The target was dihydrofolate reductase from the bed bug, Cimex lectularius, an enzyme of folate metabolism. The site spanned two helical stretches and their neighbouring loops, and the starting design was a 63-residue minibinder with three helices at the interface.

Target sequence: MKLNLIVAICESRGIGNKGKLPWRLKSEMEYFSEITTACDKPGKINAVLMGRKTWDSIPKKFKPLPRRLNVILSHSLKNEDTDNVLYAQSFPQALEKLSTMREKLNKLWVIGGLMIYKEALEHPSCDKVYLTKIYKNFECDTFLPELPLHFDVTKDDAVPQGMQEENGIQYEVLVYQNQNQNKV

Starting binder sequence: GFFDEVISTMRSLSEEELRELWDEYLEFVSNGIVDQFLYLRAMAYIFEKNGIETFEDFLEFLQ

Co-folded model of the target and the binder:
Amino acid sequence: MKLNLIVAICESRGIGNKGKLPWRLKSEMEYFSEITTACDKPGKINAVLMGRKTWDSIPKKFKPLPRRLNVILSHSLKNEDTDNVLYAQSFPQALEKLSTMREKLNKLWVIGGLMIYKEALEHPSCDKVYLTKIYKNFECDTFLPELPLHFDVTKDDAVPQGMQEENGIQYEVLVYQNQNQNKV
Amino acid sequence: GFFDEVISTMRSLSEEELRELWDEYLEFVSNGIVDQFLYLRAMAYIFEKNGIETFEDFLEFLQ
Repeated sequence: MKLNLIVAICESRGIGNKGKLPWRLKSEMEYFSEITTACDKPGKINAVLMGRKTWDSIPKKFKPLPRRLNVILSHSLKNEDTDNVLYAQSFPQALEKLSTMREKLNKLWVIGGLMIYKEALEHPSCDKVYLTKIYKNFECDTFLPELPLHFDVTKDDAVPQGMQEENGIQYEVLVYQNQNQNKV
Repeated sequence: GFFDEVISTMRSLSEEELRELWDEYLEFVSNGIVDQFLYLRAMAYIFEKNGIETFEDFLEFLQ
């Protein structure tokens, strides 16, 4: 099953800072919700895969994320699976569980945090990175690794096209695709 | 849209549930949540835009 990463970075490749949100962009949040939920295949849904810290940062009344199968990756959680939430202790276990449900699944989105992004970028099934580039420098303490060299920019009509602007901040969404995976 | 869905969810909650959500939000902020996930960012945006600084402001906004 192919992995699609979705992540936003500022100019330093920063993705977060303790105690403050580096940016608050309404349109970026709307884009995230729309693209991770969108499915044009009847009877199928997308899955979102996240680490424990990301899961714990969702207020109780807003989890699981609606209209998506939520997959929680944690060595320590032993919870039982439900119809909408799967628990896995590793990437291989998560993908094995998802393989038993392929008829119901469309896309698998990797939504963070940092350790999950790092592991996903190294995974052989890593296909696309939906990268929001915010053209402003913010103080950050957490940074996304450079993408592997075999990822190149590709077209995807599902993302906002060209330069966006909100509250004086410019950003754009670029989609990077694994050149090696598409040949198989 | 997404923000309408977030506000609608909050409006569906009892005052007790809203207090729990408010306290949970304050705890996340005080702990410096690094991942800054979608719903915390949406709540922060709504609170800033609407001048929500107290639980009483929060209740008034949702009326």

All structures and effects on binding described here were inferred by computation, and none was observed experimentally. Each design was built on and compared with the best so far, called the template. Substitutions always refer to the binder.

## Design 1: positions 45 and 48

Y45→E and E48→W altered the third helix, where Y45 lay against target R24, K26 and M29 and E48 formed a salt bridge with R24. The pair was predicted to diminish binding sharply and was discarded. No reliable complex emerged, perhaps because an aromatic contact and a charge pair were removed together.

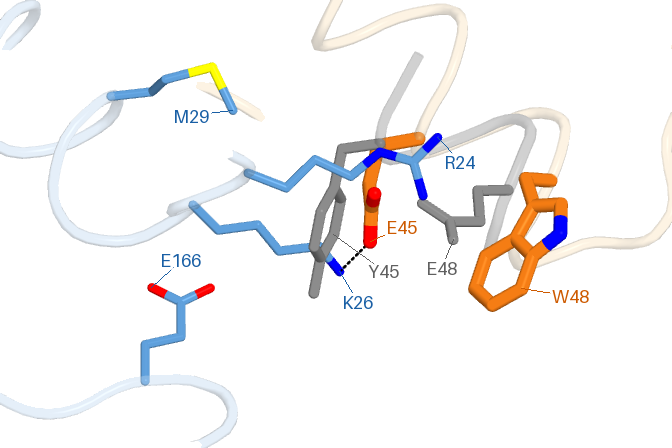
Y45→E and E48→W near target R24, K26 and M29, with old side chains gray, new ones orange and target residues blue. Here and below, any dashes link polar atoms that lie close in one sampled model; the description keeps to bonds found in a majority of the models.

## Design 2: positions 36, 40 and 44

The next design combined Q36→S, L40→N and A44→Y. Q36 had grazed target I15, K20 and L21, while L40 met S57 and A44 met R24. Predicted binding diminished, so the template stood. S36 and N40 hydrogen-bonded to the target backbone at G19 and S57, and Y44 stayed against R24. The new bonds may not have repaid the cost of taking polar groups out of water.

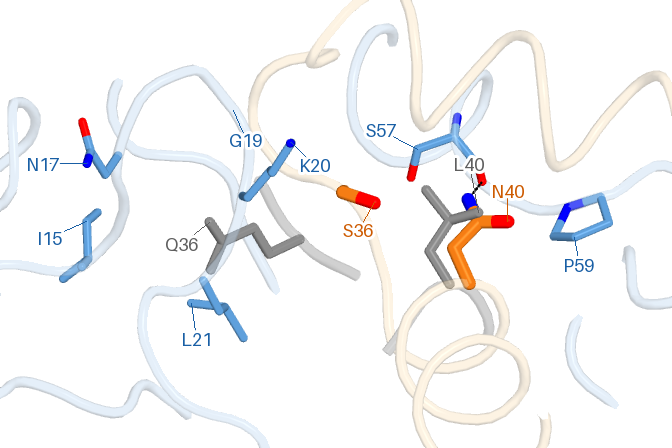
Q36→S and L40→N near target G19, K20, L21, S57 and P59.

## Design 3: positions 2 and 38

F2→Y and L38→I changed residues resting on target M29, with F2 also touching E30 and S33, and L38 touching F32. These substitutions were predicted to diminish binding and were dropped. Both residues kept their partners, leaving the loss unexplained by contacts.

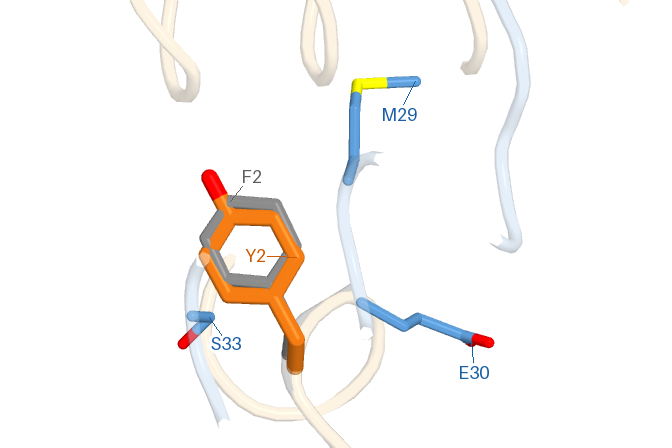
F2→Y beside target M29, E30 and S33.

## Design 4: positions 32 and 43

G32→P and M43→F replaced a loop glycine skimming target K18 and G19 and a methionine hardly reaching P59 and F62. Together they were predicted to boost binding, and became part of the template. F43 settled against target P59 and F62, binder Y39 gained contact with I58, and P32 remained peripheral. The ring probably covered this nonpolar patch better, although proline may also have stiffened the loop.

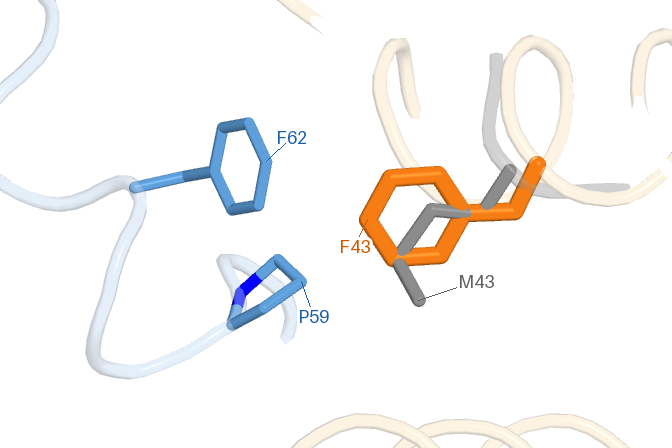
M43→F beside target P59 and F62.

## Design 5: positions 33 and 36

I33→E and Q36→Y lay in the binder's central loop, where I33 brushed target K53 and Q36 now rested on P22. A predicted boost in binding made this the new template. E33 formed a salt bridge with target K53, and Y36 lay against K20 and L21. Either the charge pairing or the broad ring against aliphatic side chains could have supplied the gain.

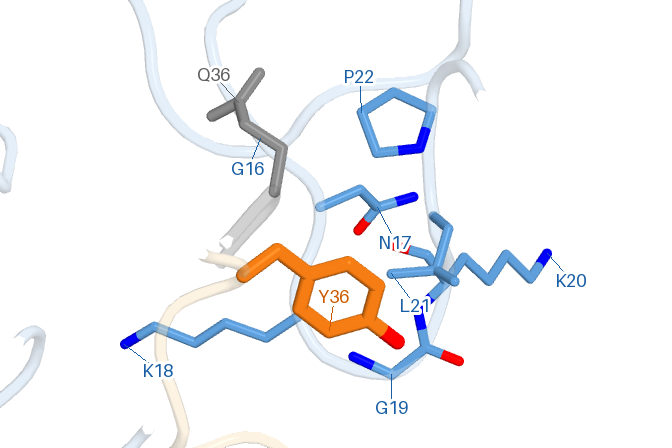
Q36→Y beside target K20, L21 and P22.

## Design 6: positions 21, 33 and 48

L21→M, E33→D and E48→V altered a leucine on target P59 and F62 and the glutamates paired with K53 and R24. Predicted binding was essentially unchanged, and the template was retained. M21 touched target K61 and F62, V48 rested on R24, and the shorter D33 lost K53. With both salt bridges gone, neither appeared indispensable.

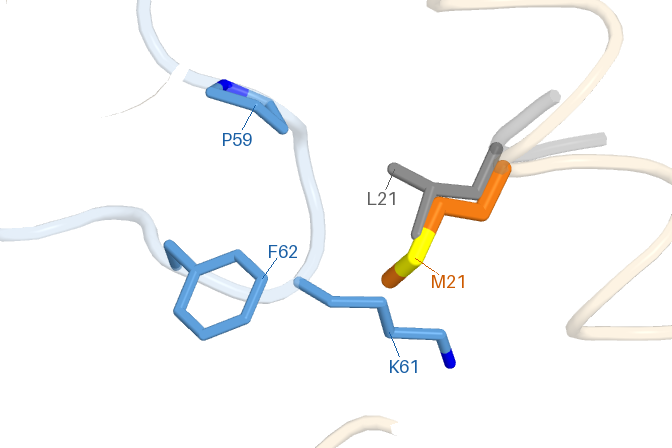
L21→M near target P59, K61 and F62.

## Design 7: positions 29, 34 and 44

V29→A, V34→L and A44→D came next. V29 had only grazed target G19, and V34 target K18 and S57, whereas A44 touched L21 and R24. The combination was predicted to boost binding and was carried forward. L34 reached target D56 and S57, D44 formed salt bridges with K20 and R24, and A29 stayed marginal. Binder D35 also gained hydrogen bonds to the target backbone at K53 and T54. A better-seated loop and an acid between basic residues were both plausible contributors.

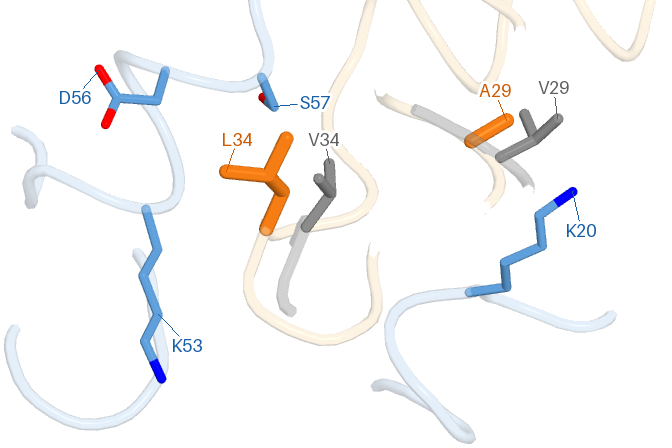
V34→L and V29→A near target K20, K53, D56 and S57.

## Design 8: positions 3 and 40

F3→L and L40→T shrank a residue spanning target K26, M29 and E30 and another now scarcely touching S57. Binding was predicted to diminish, and neither was kept. L3 retained only target K26, while T40 remained marginal, suggesting that lost coverage at position 3 mattered.

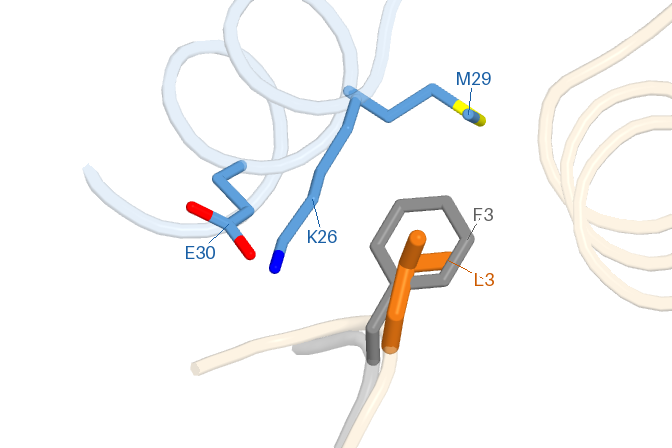
F3→L beside target K26, M29 and E30.

## Design 9: positions 35 and 43

D35→H replaced an aspartate hydrogen-bonded to target K53, T54 and S57, and F43→W enlarged the ring on P59 and F62. The pair was predicted to diminish binding greatly and was rejected. Most contacts survived, but position 35 lost its bond to the target T54 backbone, and binder D44 its bridge to K20. These modest changes did not fully explain the drop; lost negative charge or crowding may have contributed.

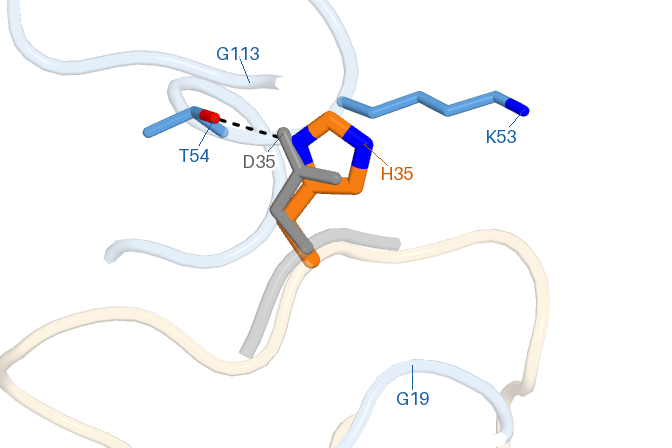
D35→H near target G19, K53, T54 and G113.

## Design 10: positions 24 and 34

E24→A and L34→H were made where E24 touched target P59 and hydrogen-bonded to the K60 backbone, and L34 rested on D56 and S57. Predicted binding diminished steeply, leaving the template in place. A24 made no lasting contact, and H34 merely brushed target G19. Binder E33 and D35 also lost bonds to target K53, suggesting a displaced loop.

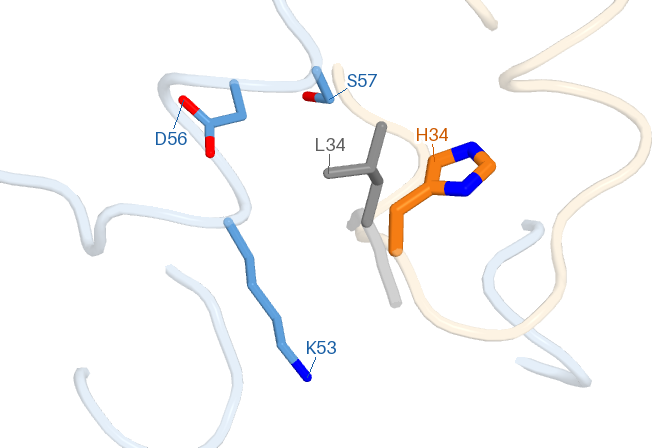
L34→H near target K53, D56 and S57.

## Design 11: positions 28, 43 and 45

F28→Y, F43→Y and Y45→F added or removed ring hydroxyls. F28 had touched target S57, F43 target P59 and F62, and Y45 target R24, K26 and M29. The set was predicted to diminish binding severely and was abandoned. Y43 kept its partners, but Y28 made only glancing contact and F45 held only target K26. Binder L21 also left target P59 and F62, so small chemical changes apparently shifted the wider fit.

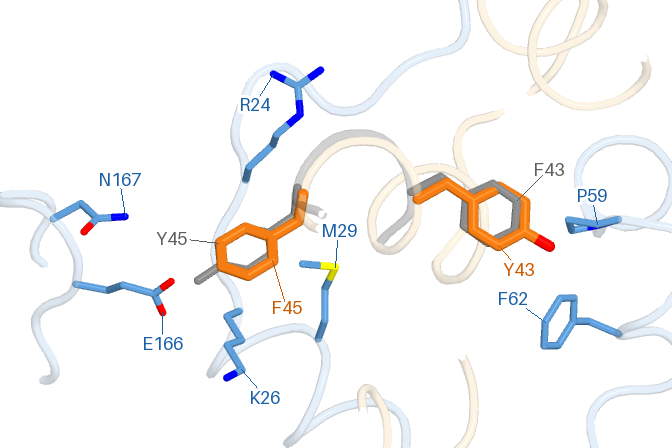
Y45→F and F43→Y near target R24, K26, M29, P59 and F62.

## Design 12: positions 38 and 44

L38→N and D44→E changed the leucine on target M29 and F32 and the aspartate bridging K20 and R24. This design, predicted to diminish binding, was set aside. N38 lost target F32, E44 bridged only R24, and binder D35 lost its bonds to the target backbone. A polar amide probably suited the hydrophobic M29 and F32 surface poorly.

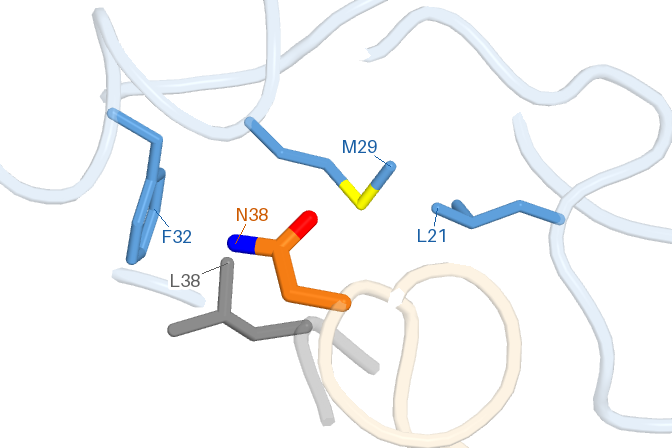
L38→N near target L21, M29 and F32.

## Design 13: positions 3 and 13

F3→Y and L13→P altered the ring on target K26, M29 and E30 and a loop leucine against K61. Predicted binding diminished drastically, and the template stayed. The complex could not be modelled with confidence, so the cause was uncertain; an ill-fitting hydroxyl or a proline-distorted loop was possible.

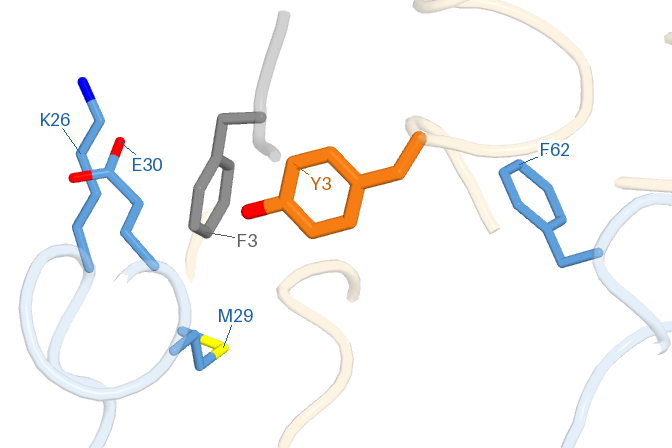
F3→Y near target K26, M29, E30 and F62, with the variant overlaid on the template's pose.

## Design 14: positions 24 and 45

E24→Y and Y45→I replaced the glutamate at target P59 and K60 and the tyrosine across R24, K26 and M29. They were predicted to diminish binding markedly and were not adopted. Y24 hydrogen-bonded to the target backbone from D56 to I58, but binder I45 and F2 both lost target M29, and binder R41 approached the like-charged R24. Exposure of M29 and repulsion may have outweighed the new bonds.

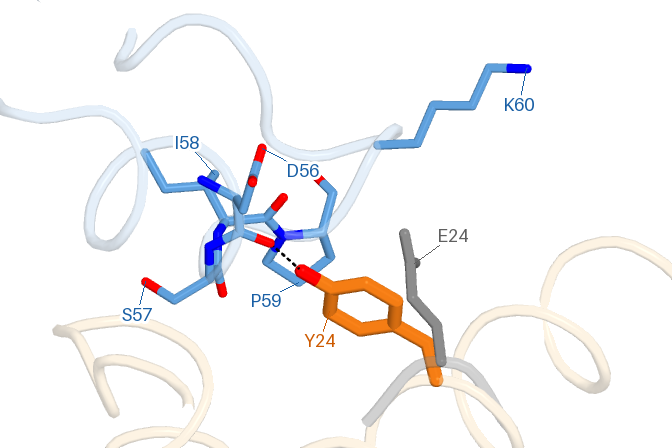
E24→Y beside target residues D56 to K60.

## Design 15: positions 28, 33 and 34

F28→L, E33→K and L34→I involved residues touching target S57, K53, and D56 with S57, respectively. Predicted binding hardly moved, and the template was kept. I34 still met target S57, while L28 and K33 made only faint contact. Tolerance of the charge reversal again suggested that the bridge to target K53 was optional.

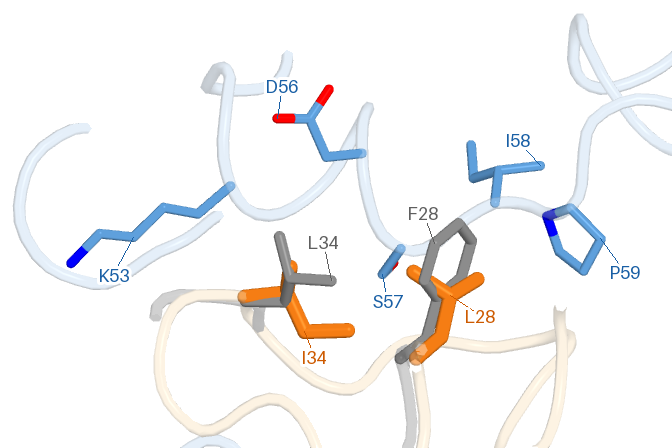
L34→I and F28→L near target K53, D56, S57 and P59.

## Design 16: positions 34, 36 and 37

L34→Y, Y36→T and F37→Y remodelled the central loop. L34 had rested on target D56 and S57, Y36 on G19, K20 and L21, and F37 among F32, T54, I58, L65 and I111. A large predicted fall in binding ruled the set out. All three new residues only skimmed the target. The largely hydrophobic pocket may have excluded the Y37 hydroxyl, although the other substitutions could also have unseated the loop.

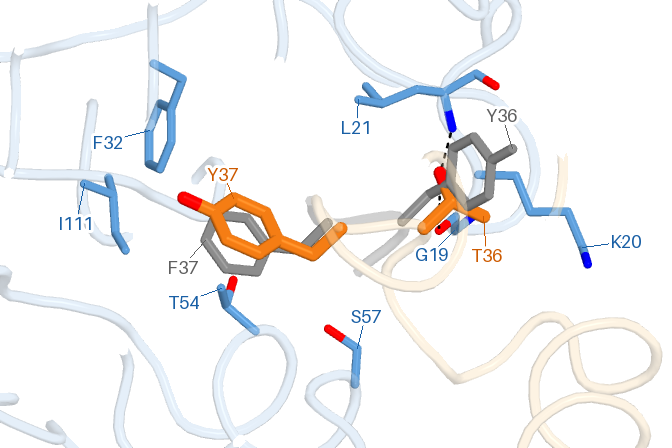
Y36→T and F37→Y near target K20, L21, F32, T54 and I111.

## Design 17: positions 17 and 43

E17→R reversed a charge paired with target K61, and F43→L removed the ring on P59 and F62. The substitutions were predicted to diminish binding strongly and were discarded. R17 found no stable partner, L43 scarcely reached target P59, and binder D44 and E48 lost bridges to K20 and R24, respectively. Repulsion and poorer nonpolar coverage were both likely causes.

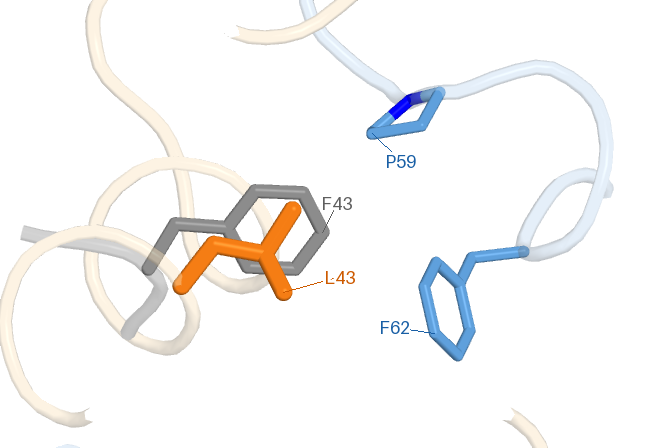
F43→L beside target P59 and F62.

## Design 18: positions 28 and 48

F28→K and E48→D changed the ring on target S57 and the glutamate paired with R24. Binding was predicted to stay about level, and the template remained. K28 still touched target S57 and hydrogen-bonded to the D56 backbone, perhaps offsetting the salt bridges lost by binder D48 and D44.

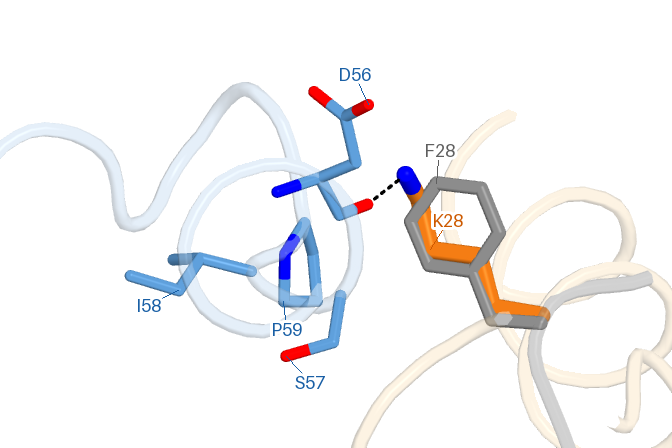
F28→K near target D56, S57, I58 and P59.

## What the predictions favored

Design 7 was the best overall, with predicted binding far above that of the start. It carried V29→A, G32→P, I33→E, V34→L, Q36→Y, M43→F and A44→D.

Final binder sequence: GFFDEVISTMRSLSEEELRELWDEYLEFASNPELDYFLYLRAFDYIFEKNGIETFEDFLEFLQ

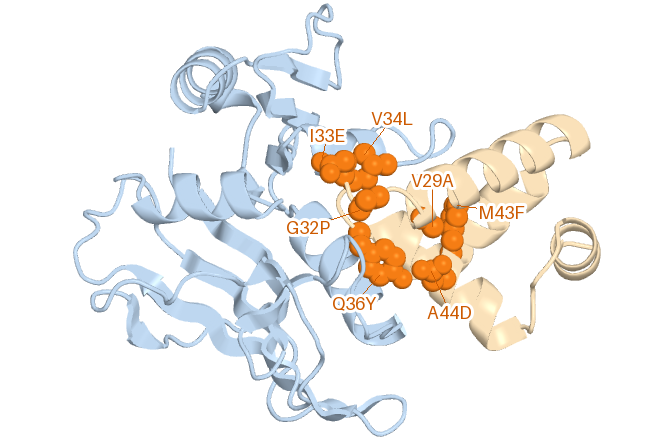
The final complex, with the target pale blue, the binder pale orange and side chains differing from the start as orange spheres.

Because substitutions always came in groups, preferences at single positions remained inferences. The predictions favored a hydrophobic core to the interface: binder F37 in the pocket lined by target F32, I58, L65 and I111; binder F2, F3, L38 and Y45 around target M29; and binder Y39 and F43 on target P59 and F62. In the binder's loop, they favored an aliphatic residue at 34, a hydrogen-bonding aspartate at 35 and tyrosine at 36.

Acids suited the target's basic rim, notably binder E17 opposite K61 and D44 opposite R24, while binder E24 reached the K60 backbone. Binder positions 28, 33 and 48 were more forgiving. The predictions argued against shrinking the core side chains, adding hydroxyls to the core phenylalanines, placing a ring at 34 or a positive charge at 17, and trading nonpolar coverage for extra hydrogen bonds.